Interviewer: What chemical problem does this site pose?

Designer: The target, a porin family protein from Cytophagales, presents strands rich in hydrophobic side chains, with a few positive charges among them and in nearby loops. Our 73-residue minibinder has to cover that greasy surface with two helices while accommodating the polar groups. Every structure and effect on binding here is computed, not measured.

Interviewer: The target sequence is: MKVIMALLLLVSAYGVSQAQFYYKNSAGARVGYTTAATYKHFITEEQAMELMVSNRNNGLQFTHLYLFHRPIAIGFNDDFYFFYGVGGHIGFESFLDQKLAEQSFPLSNSPIREFDTEERSFFTMGVNTTIGMEYRLLKLPATIGIDIKPYLDFIGMRRTKMRFWDTALTLKYIF

The starting binder is: SHEAIRILEMLLRGAVELHAEVQVEYDAAKKKVEEDPSEDAEDELEDLEDMLKNLSLLQRPFRIMIAVIALDN

Predicted structure:
Amino acid sequence: MKVIMALLLLVSAYGVSQAQFYYKNSAGARVGYTTAATYKHFITEEQAMELMVSNRNNGLQFTHLYLFHRPIAIGFNDDFYFFYGVGGHIGFESFLDQKLAEQSFPLSNSPIREFDTEERSFFTMGVNTTIGMEYRLLKLPATIGIDIKPYLDFIGMRRTKMRFWDTALTLKYIF
Amino acid sequence: SHEAIRILEMLLRGAVELHAEVQVEYDAAKKKVEEDPSEDAEDELEDLEDMLKNLSLLQRPFRIMIAVIALDN
């Protein structure tokens, strides 16, 4: 009896919370400058986390964003949201290691020893921001959105890269 | 909803207008580099070229989103 009553209370509270402006989970694809598989989970009615897995700059990046949502029109059925957020990413990039090619081996009297360049992975990390809009479809359990996700990327400990205009279209399934 | 489409159309129109304004600055910067090359002038031209490309790329997502919302209604 006690466990069943506790579950009913939890389900009831959960159901009321979900009758507001927001869904609980969505996953899908972001297509644009940084194309990614993306997942969003609402922690509260307006606060969510977003996870992205992307293939950028011949590498793989994992991004985590903390998002804040604001309904754009109160007179609507809560189907259009403005969001903004901050986060970071980690990952790696691959490019040719030209140092091996430039260090010809002096093991023979050959004037030049051709040495294959190797592709090497470099650890990357950085910070991300986002601003965007998301529309919840009426006929399907899905959202469509547009965003800009500026980022600052540290590649190894040697290069810094910044991109403001990381823009994309995102389609997600709600579950 | 009509309100979501209206807002997105207003933003798209703004993006189109901004692209046109940056295009004028790009054309001026390109002429400046041709007449008086410098590292600063070439850096400015590169920045404006990148901005034009991204403002152009931004427009299609808006059009697609508007179209999907219109079909959903």

We'll call the best design so far the template. Binder residues E9 and D40 make no lasting contact with the target. Is E9R+D40E worth making?

Designer: Not for binding; no change is expected. Neither new side chain engages the target, which probably explains why even a charge reversal goes unnoticed. The template stays.

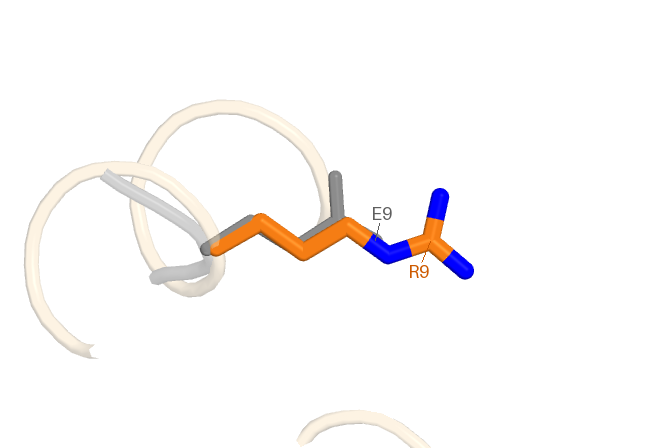
E9R, with no target residue near enough to draw; close-ups show the old side chain gray, the new one orange and target residues blue. Throughout, dashed lines are the polar contacts of just the one model drawn; only those that persist from model to model count as bonds in the text.

Interviewer: E3, in the binder's first helix, also lacks a steady partner. How does E3A stack up against the template?

Designer: Roughly level in predicted binding. A3 meets target F76, but so small a contact apparently adds little, and we keep E3.

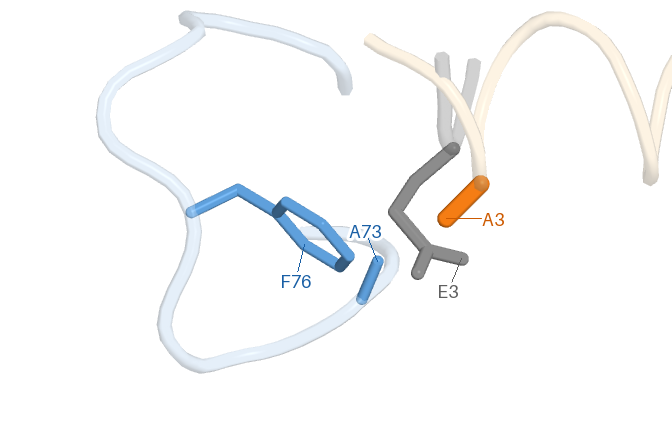
E3A beside target A73 and F76.

Interviewer: Binder I7 rests on target F80, and L11 on target M133. Is I7W+L11Y a downgrade?

Designer: Yes, a predicted downgrade, so it is dropped. W7 leaves F80 for target L9, I72, I74 and M133, while Y11 touches L9 and M133. Binder L8 loses M133. The larger rings may displace the helix, though neither can be blamed alone.

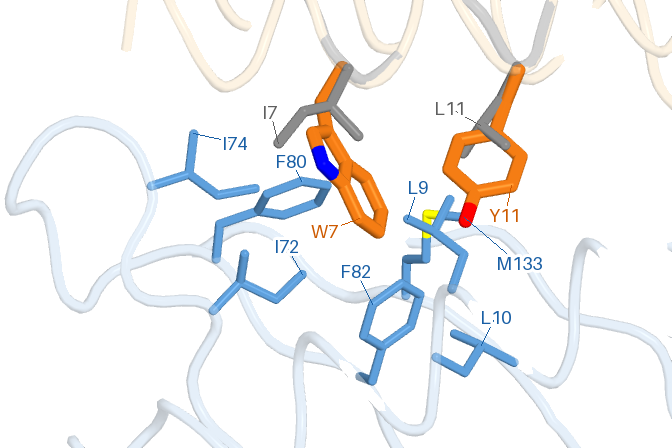
I7W+L11Y, with the old binder laid onto the new pose, near target L9, I72, I74, F80 and M133.

Interviewer: M65, in the binder's second helix, lies over target E134, I144, G145 and I146. Is the binder improved by M65F?

Designer: It appears not; computed binding worsens. F65 keeps the last three, loses E134 and adds target F80, M133 and Y135, while binder L11 loses M133. A rigid ring may fit less comfortably here than flexible methionine, which stays.

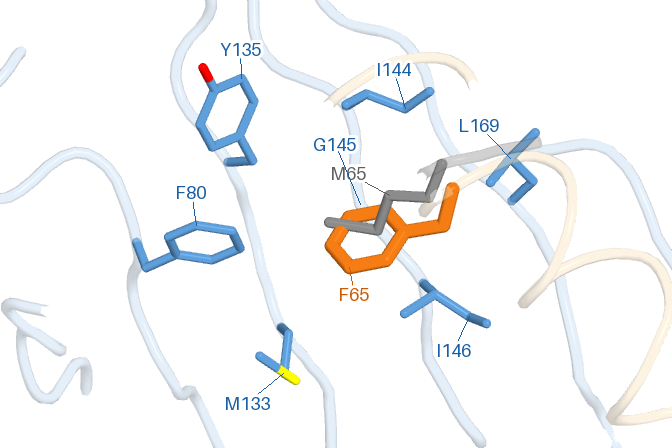
M65F among target F80, M133, Y135, I144, G145 and I146.

Interviewer: Binder F62 contacts target M133 and I146, and binder L71 grazes target K139. Is F62L+L71M tolerated without loss of affinity?

Designer: Yes, and predicted affinity even improves, making this candidate the template. L62 keeps only I146, and M71 still just brushes K139. Binder L8 and L55 lose target M133 and W165, respectively. The contacts alone don't explain the gain.

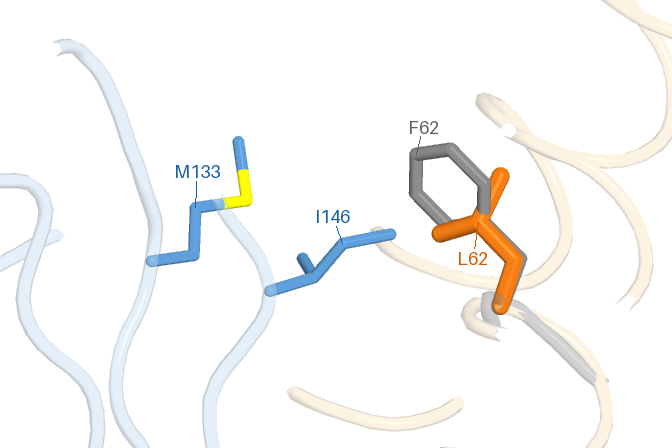
F62L beside target M133 and I146.

Interviewer: Binder L57 skims target R163, W165 and T167, while the binder's terminal N73 skims target Y135, L138 and K139. Is L57F+N73D worth it?

Designer: Probably not; binding is predicted to fall sharply, so neither is kept. Both new residues remain marginal, and binder P61 loses target L169. That hardly accounts for so large a drop.

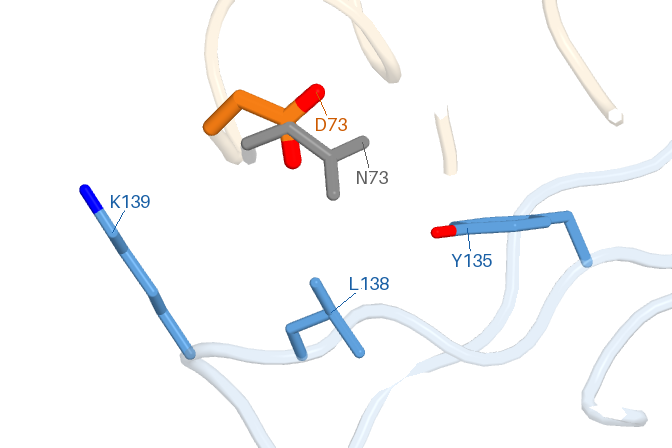
N73D near target Y135, L138 and K139.

Interviewer: Binder N54 hydrogen-bonds to target R163 and leans on target W165. How does N54Q compare with the template?

Designer: Behind it in modelled binding, so the template stands. Q54 touches W165 and hydrogen-bonds to it instead of R163, and binder L58 loses target T167. The longer amide seems to make a poor trade in this setting.

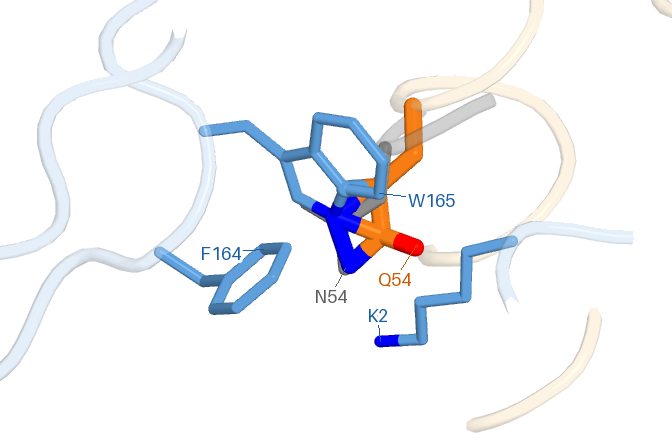
N54Q, with the old binder laid onto the new pose, near target K2, F164 and W165.

Interviewer: Binder A4 sits against target F80 and Y135, and binder L58 against target I148, W165 and T167. Should A4L+L58F count as a downgrade?

Designer: Yes, a large one in the predictions, and we discard it. L4 adds target I74, and F58 shifts to target I146. Binder D72 gains a hydrogen bond to Y135, but binder I7 and L8 lose F80, and L11 loses target M133. Added bulk at either position may pry the first helix away.

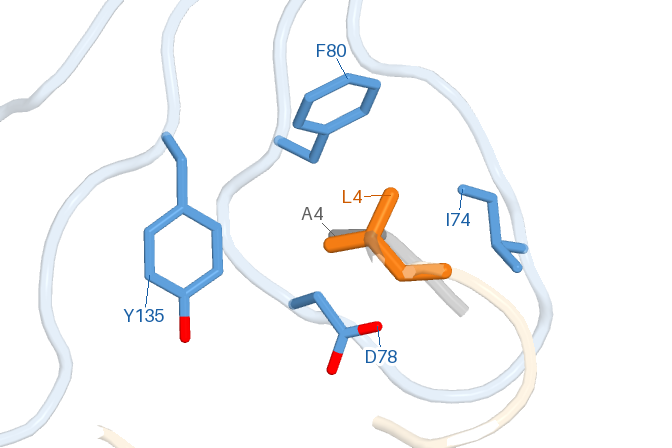
A4L among target I74, D78, F80 and Y135.

Interviewer: Binder L62 touches target I146. Does the reversion L62F improve things?

Designer: It appears not; predicted binding weakens. F62 regains target M133, and binder L8 and L55 recover their earlier contacts. Since M71 is unchanged, this isolates leucine as the preferred residue, and we keep it. Perhaps it fits with less strain; more contacts need not mean a better fit.

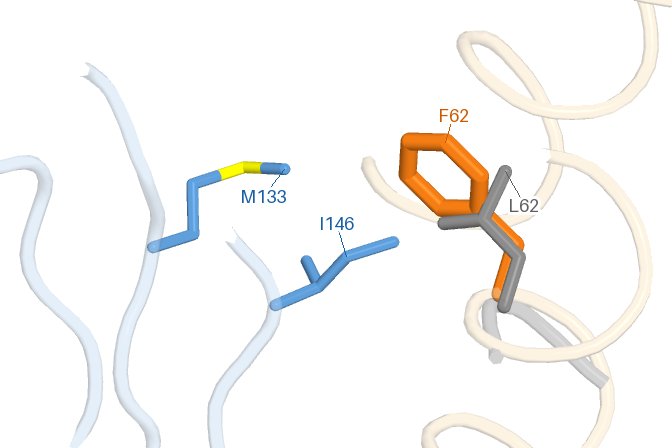
L62F beside target M133 and I146.

Interviewer: Binder D72 nestles against target L137 and L138 and hydrogen-bonds to the backbone of L138 and K139. Is D72E tolerated?

Designer: No, affinity is expected to drop, so D72 stays. E72 has the same partners, leaving no obvious cause. Its extra methylene might make the same hydrogen bonds costlier to hold in place.

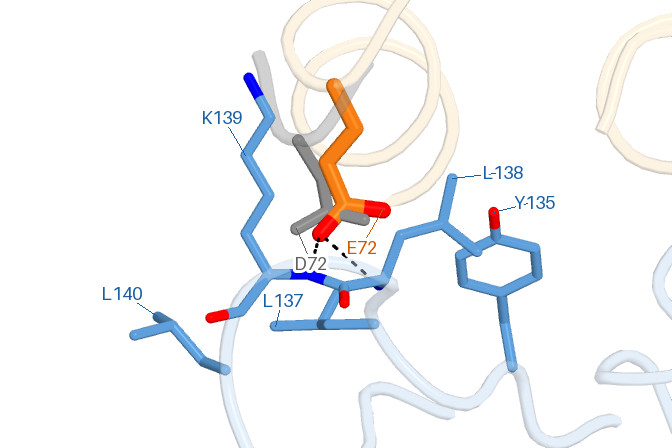
D72E beside target L137, L138 and K139.

Interviewer: Binder L11 rests on target M133. Would L11F be worthwhile?

Designer: Not for binding; no change is predicted, and we keep leucine. F11 still meets M133. Binder L8 regains M133 while binder L58 loses target T167, so the changes may cancel.

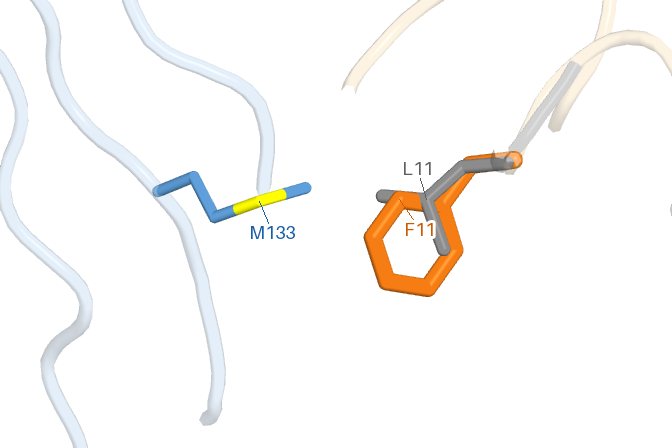
L11F beside target M133.

Interviewer: Binder L58 covers target I148, W165 and T167, and binder M65 covers target E134 and I144 through I146. Where does L58Q+M65W stand against the template?

Designer: Far behind in computed binding, and it is set aside. This candidate has no reliable predicted placement, so I can't describe its contacts. A polar group on a largely hydrophobic patch, an oversized ring, or both could be responsible.

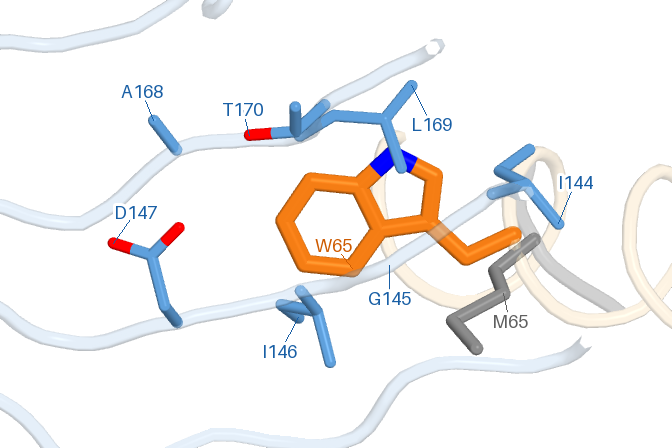
M65W, with the variant laid onto the earlier design's pose, near target I144, G145, I146 and L169.

Interviewer: Binder P61 touches target I146 and L169. Is P61N a step down?

Designer: No, a predicted upgrade, and it becomes the template. N61 keeps both partners. Binder I7 gains target M133, binder M51 gains target W165, and binder D50 forms a salt bridge with target R163, which loses its hydrogen bond to binder N54. Proline lacks the backbone hydrogen that helices use for bonding, so replacing it may let the second helix settle better.

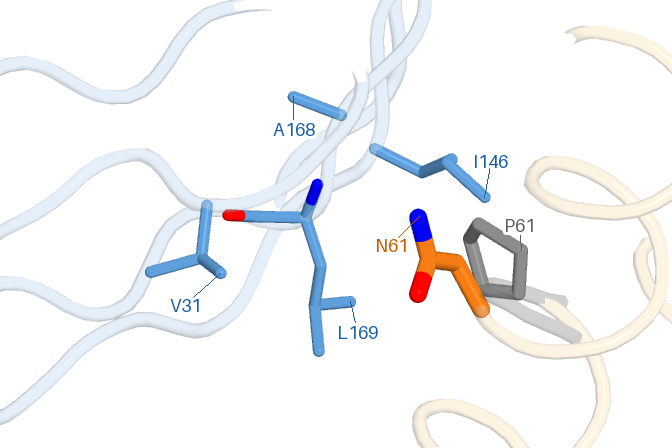
P61N near target V31, I146, A168 and L169.

Interviewer: Binder M65 now spans target I144, G145 and I146, and binder V68 touches I144. Is M65I+V68L an improvement?

Designer: It appears not; modelled binding is far worse, and both are rejected. I65 loses I146 and L68 stays on I144, while binder D72 gains a hydrogen bond to target Y135. Branched isoleucine may lack methionine's reach, though V68L could share the blame.

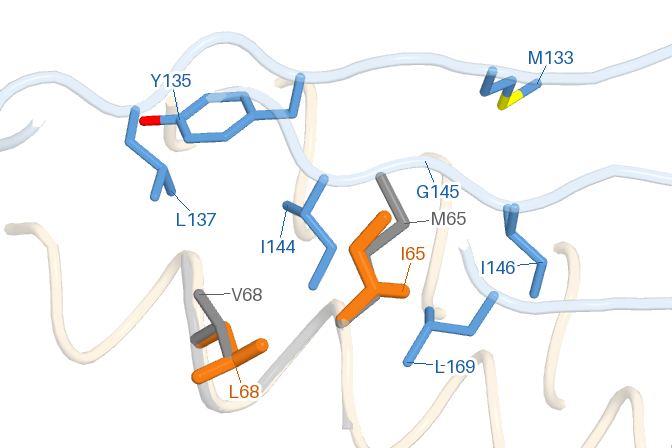
M65I+V68L near target Y135, I144, G145 and I146.

Interviewer: Binder L62 still lies against target I146. Can it take L62P without losing affinity?

Designer: No, a severe loss is predicted, so leucine remains. No dependable bound arrangement emerges. Proline probably disrupts the helix that carries most of the interface.

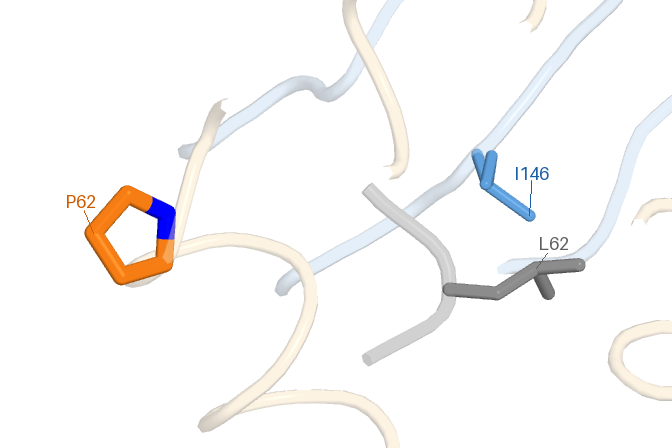
L62P, with the variant laid onto the earlier design's pose, beside target I146.

Interviewer: Binder A4 contacts target F80 and Y135, and binder E39 forms a salt bridge with target K99. Is A4S+E39W worth adopting?

Designer: Not for binding, which is expected to stay about the same, so the template holds. S4 keeps F80 and trades Y135 for a hydrogen bond to target N77, while W39 finds no steady partner. Binder I7 gains target I74, and binder D72 hydrogen-bonds to Y135. Gains and losses plausibly balance.

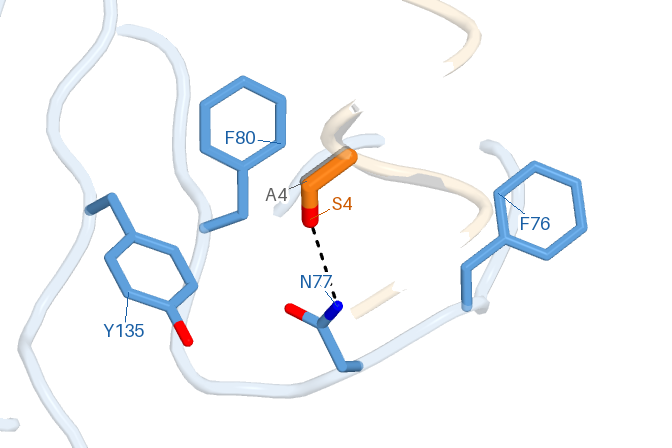
A4S among target F76, N77, F80 and Y135.

Interviewer: Binder A15 has no stable contact. Binder N54 now touches target Y33, W165 and T167, hydrogen-bonding to the backbone of the latter two. How does A15V+N54Q stack up?

Designer: Ahead in predicted binding, so both are carried forward. V15 has no steady partner either, and Q54 keeps only W165. Binder E3 gains target I74 and binder L55 gains W165, while binder I7 loses target M133 and binder K53 and L57 leave Y33. N54Q alone was unfavorable earlier, when there was a bond to target R163 to lose. The changed setting may matter, or V15 may help indirectly; this pair can't separate the two.

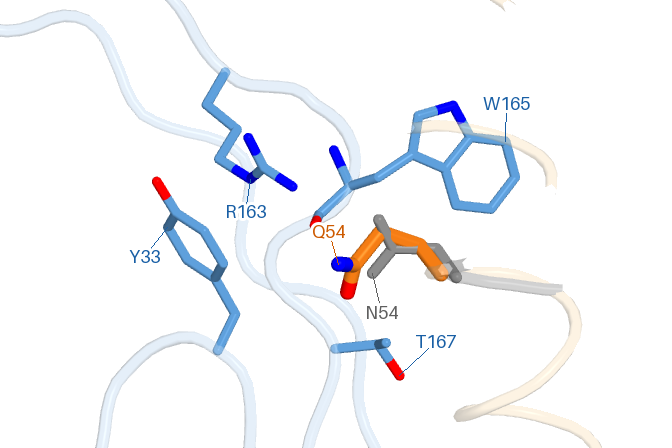
N54Q, with the old binder laid onto the new pose, near target Y33, R163, W165 and T167.

Interviewer: In this template, binder L11 still meets target M133. Is L11F a downgrade here?

Designer: No, essentially a lateral move in the predictions, and it isn't adopted. F11 keeps M133, binder L8 gains it, and binder L18 reaches target W165. The position seems to accept either side chain.

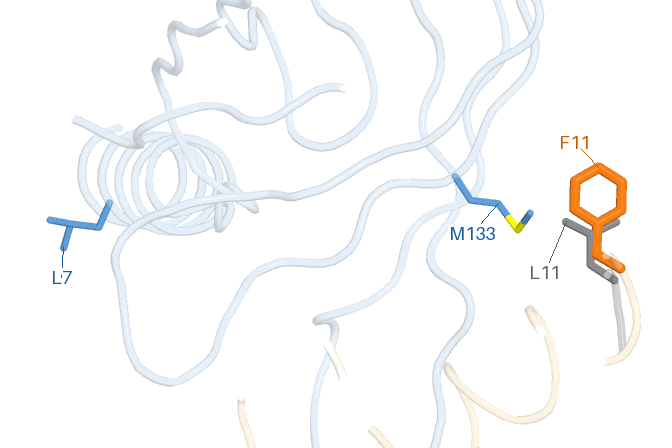
L11F next to target M133.

Interviewer: Which design comes out best overall?

Designer: The one carrying A15V+N54Q+P61N+F62L+L71M. It is predicted to bind far better than the start, with a confidently modelled interface.

Its sequence is: SHEAIRILEMLLRGVVELHAEVQVEYDAAKKKVEEDPSEDAEDELEDLEDMLKQLSLLQRNLRIMIAVIAMDN

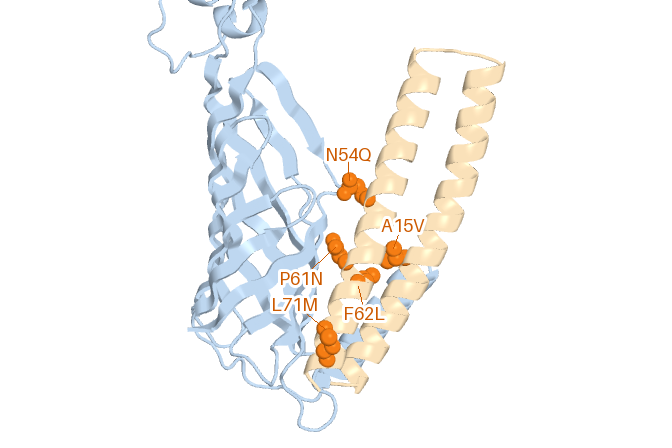
The final complex, with the target pale blue, the binder pale orange and side chains that differ from the start as orange spheres.

Interviewer: So what does this target want from a binder?

Designer: The predictions favor moderately sized hydrophobic side chains on unbroken helices. On the binder's second helix, L58, L62, M65 and V68 cover the target strand from I144 to I146. Leucine is preferred to phenylalanine at 62, methionine to phenylalanine at 65, and asparagine to proline at 61. On the first helix, small A4 and aliphatic I7, L8 and L11 cover target F80, Y135 and M133, with phenylalanine also acceptable at 11.

Polar contacts flank that core. Binder D50 pairs with target R163, near where binder M51, Q54 and L55 surround target W165. At the other end, binder D72 holds the backbone of target L138 and K139, where aspartate is favored over glutamate.

The predictions argue against proline at binder positions 61 and 62 and against replacing M65. They also suggest caution with bulk at 4, 7 and 58, and with L57F+N73D, although that evidence comes from paired substitutions. On this surface they favor side chains that fit over those that merely touch more.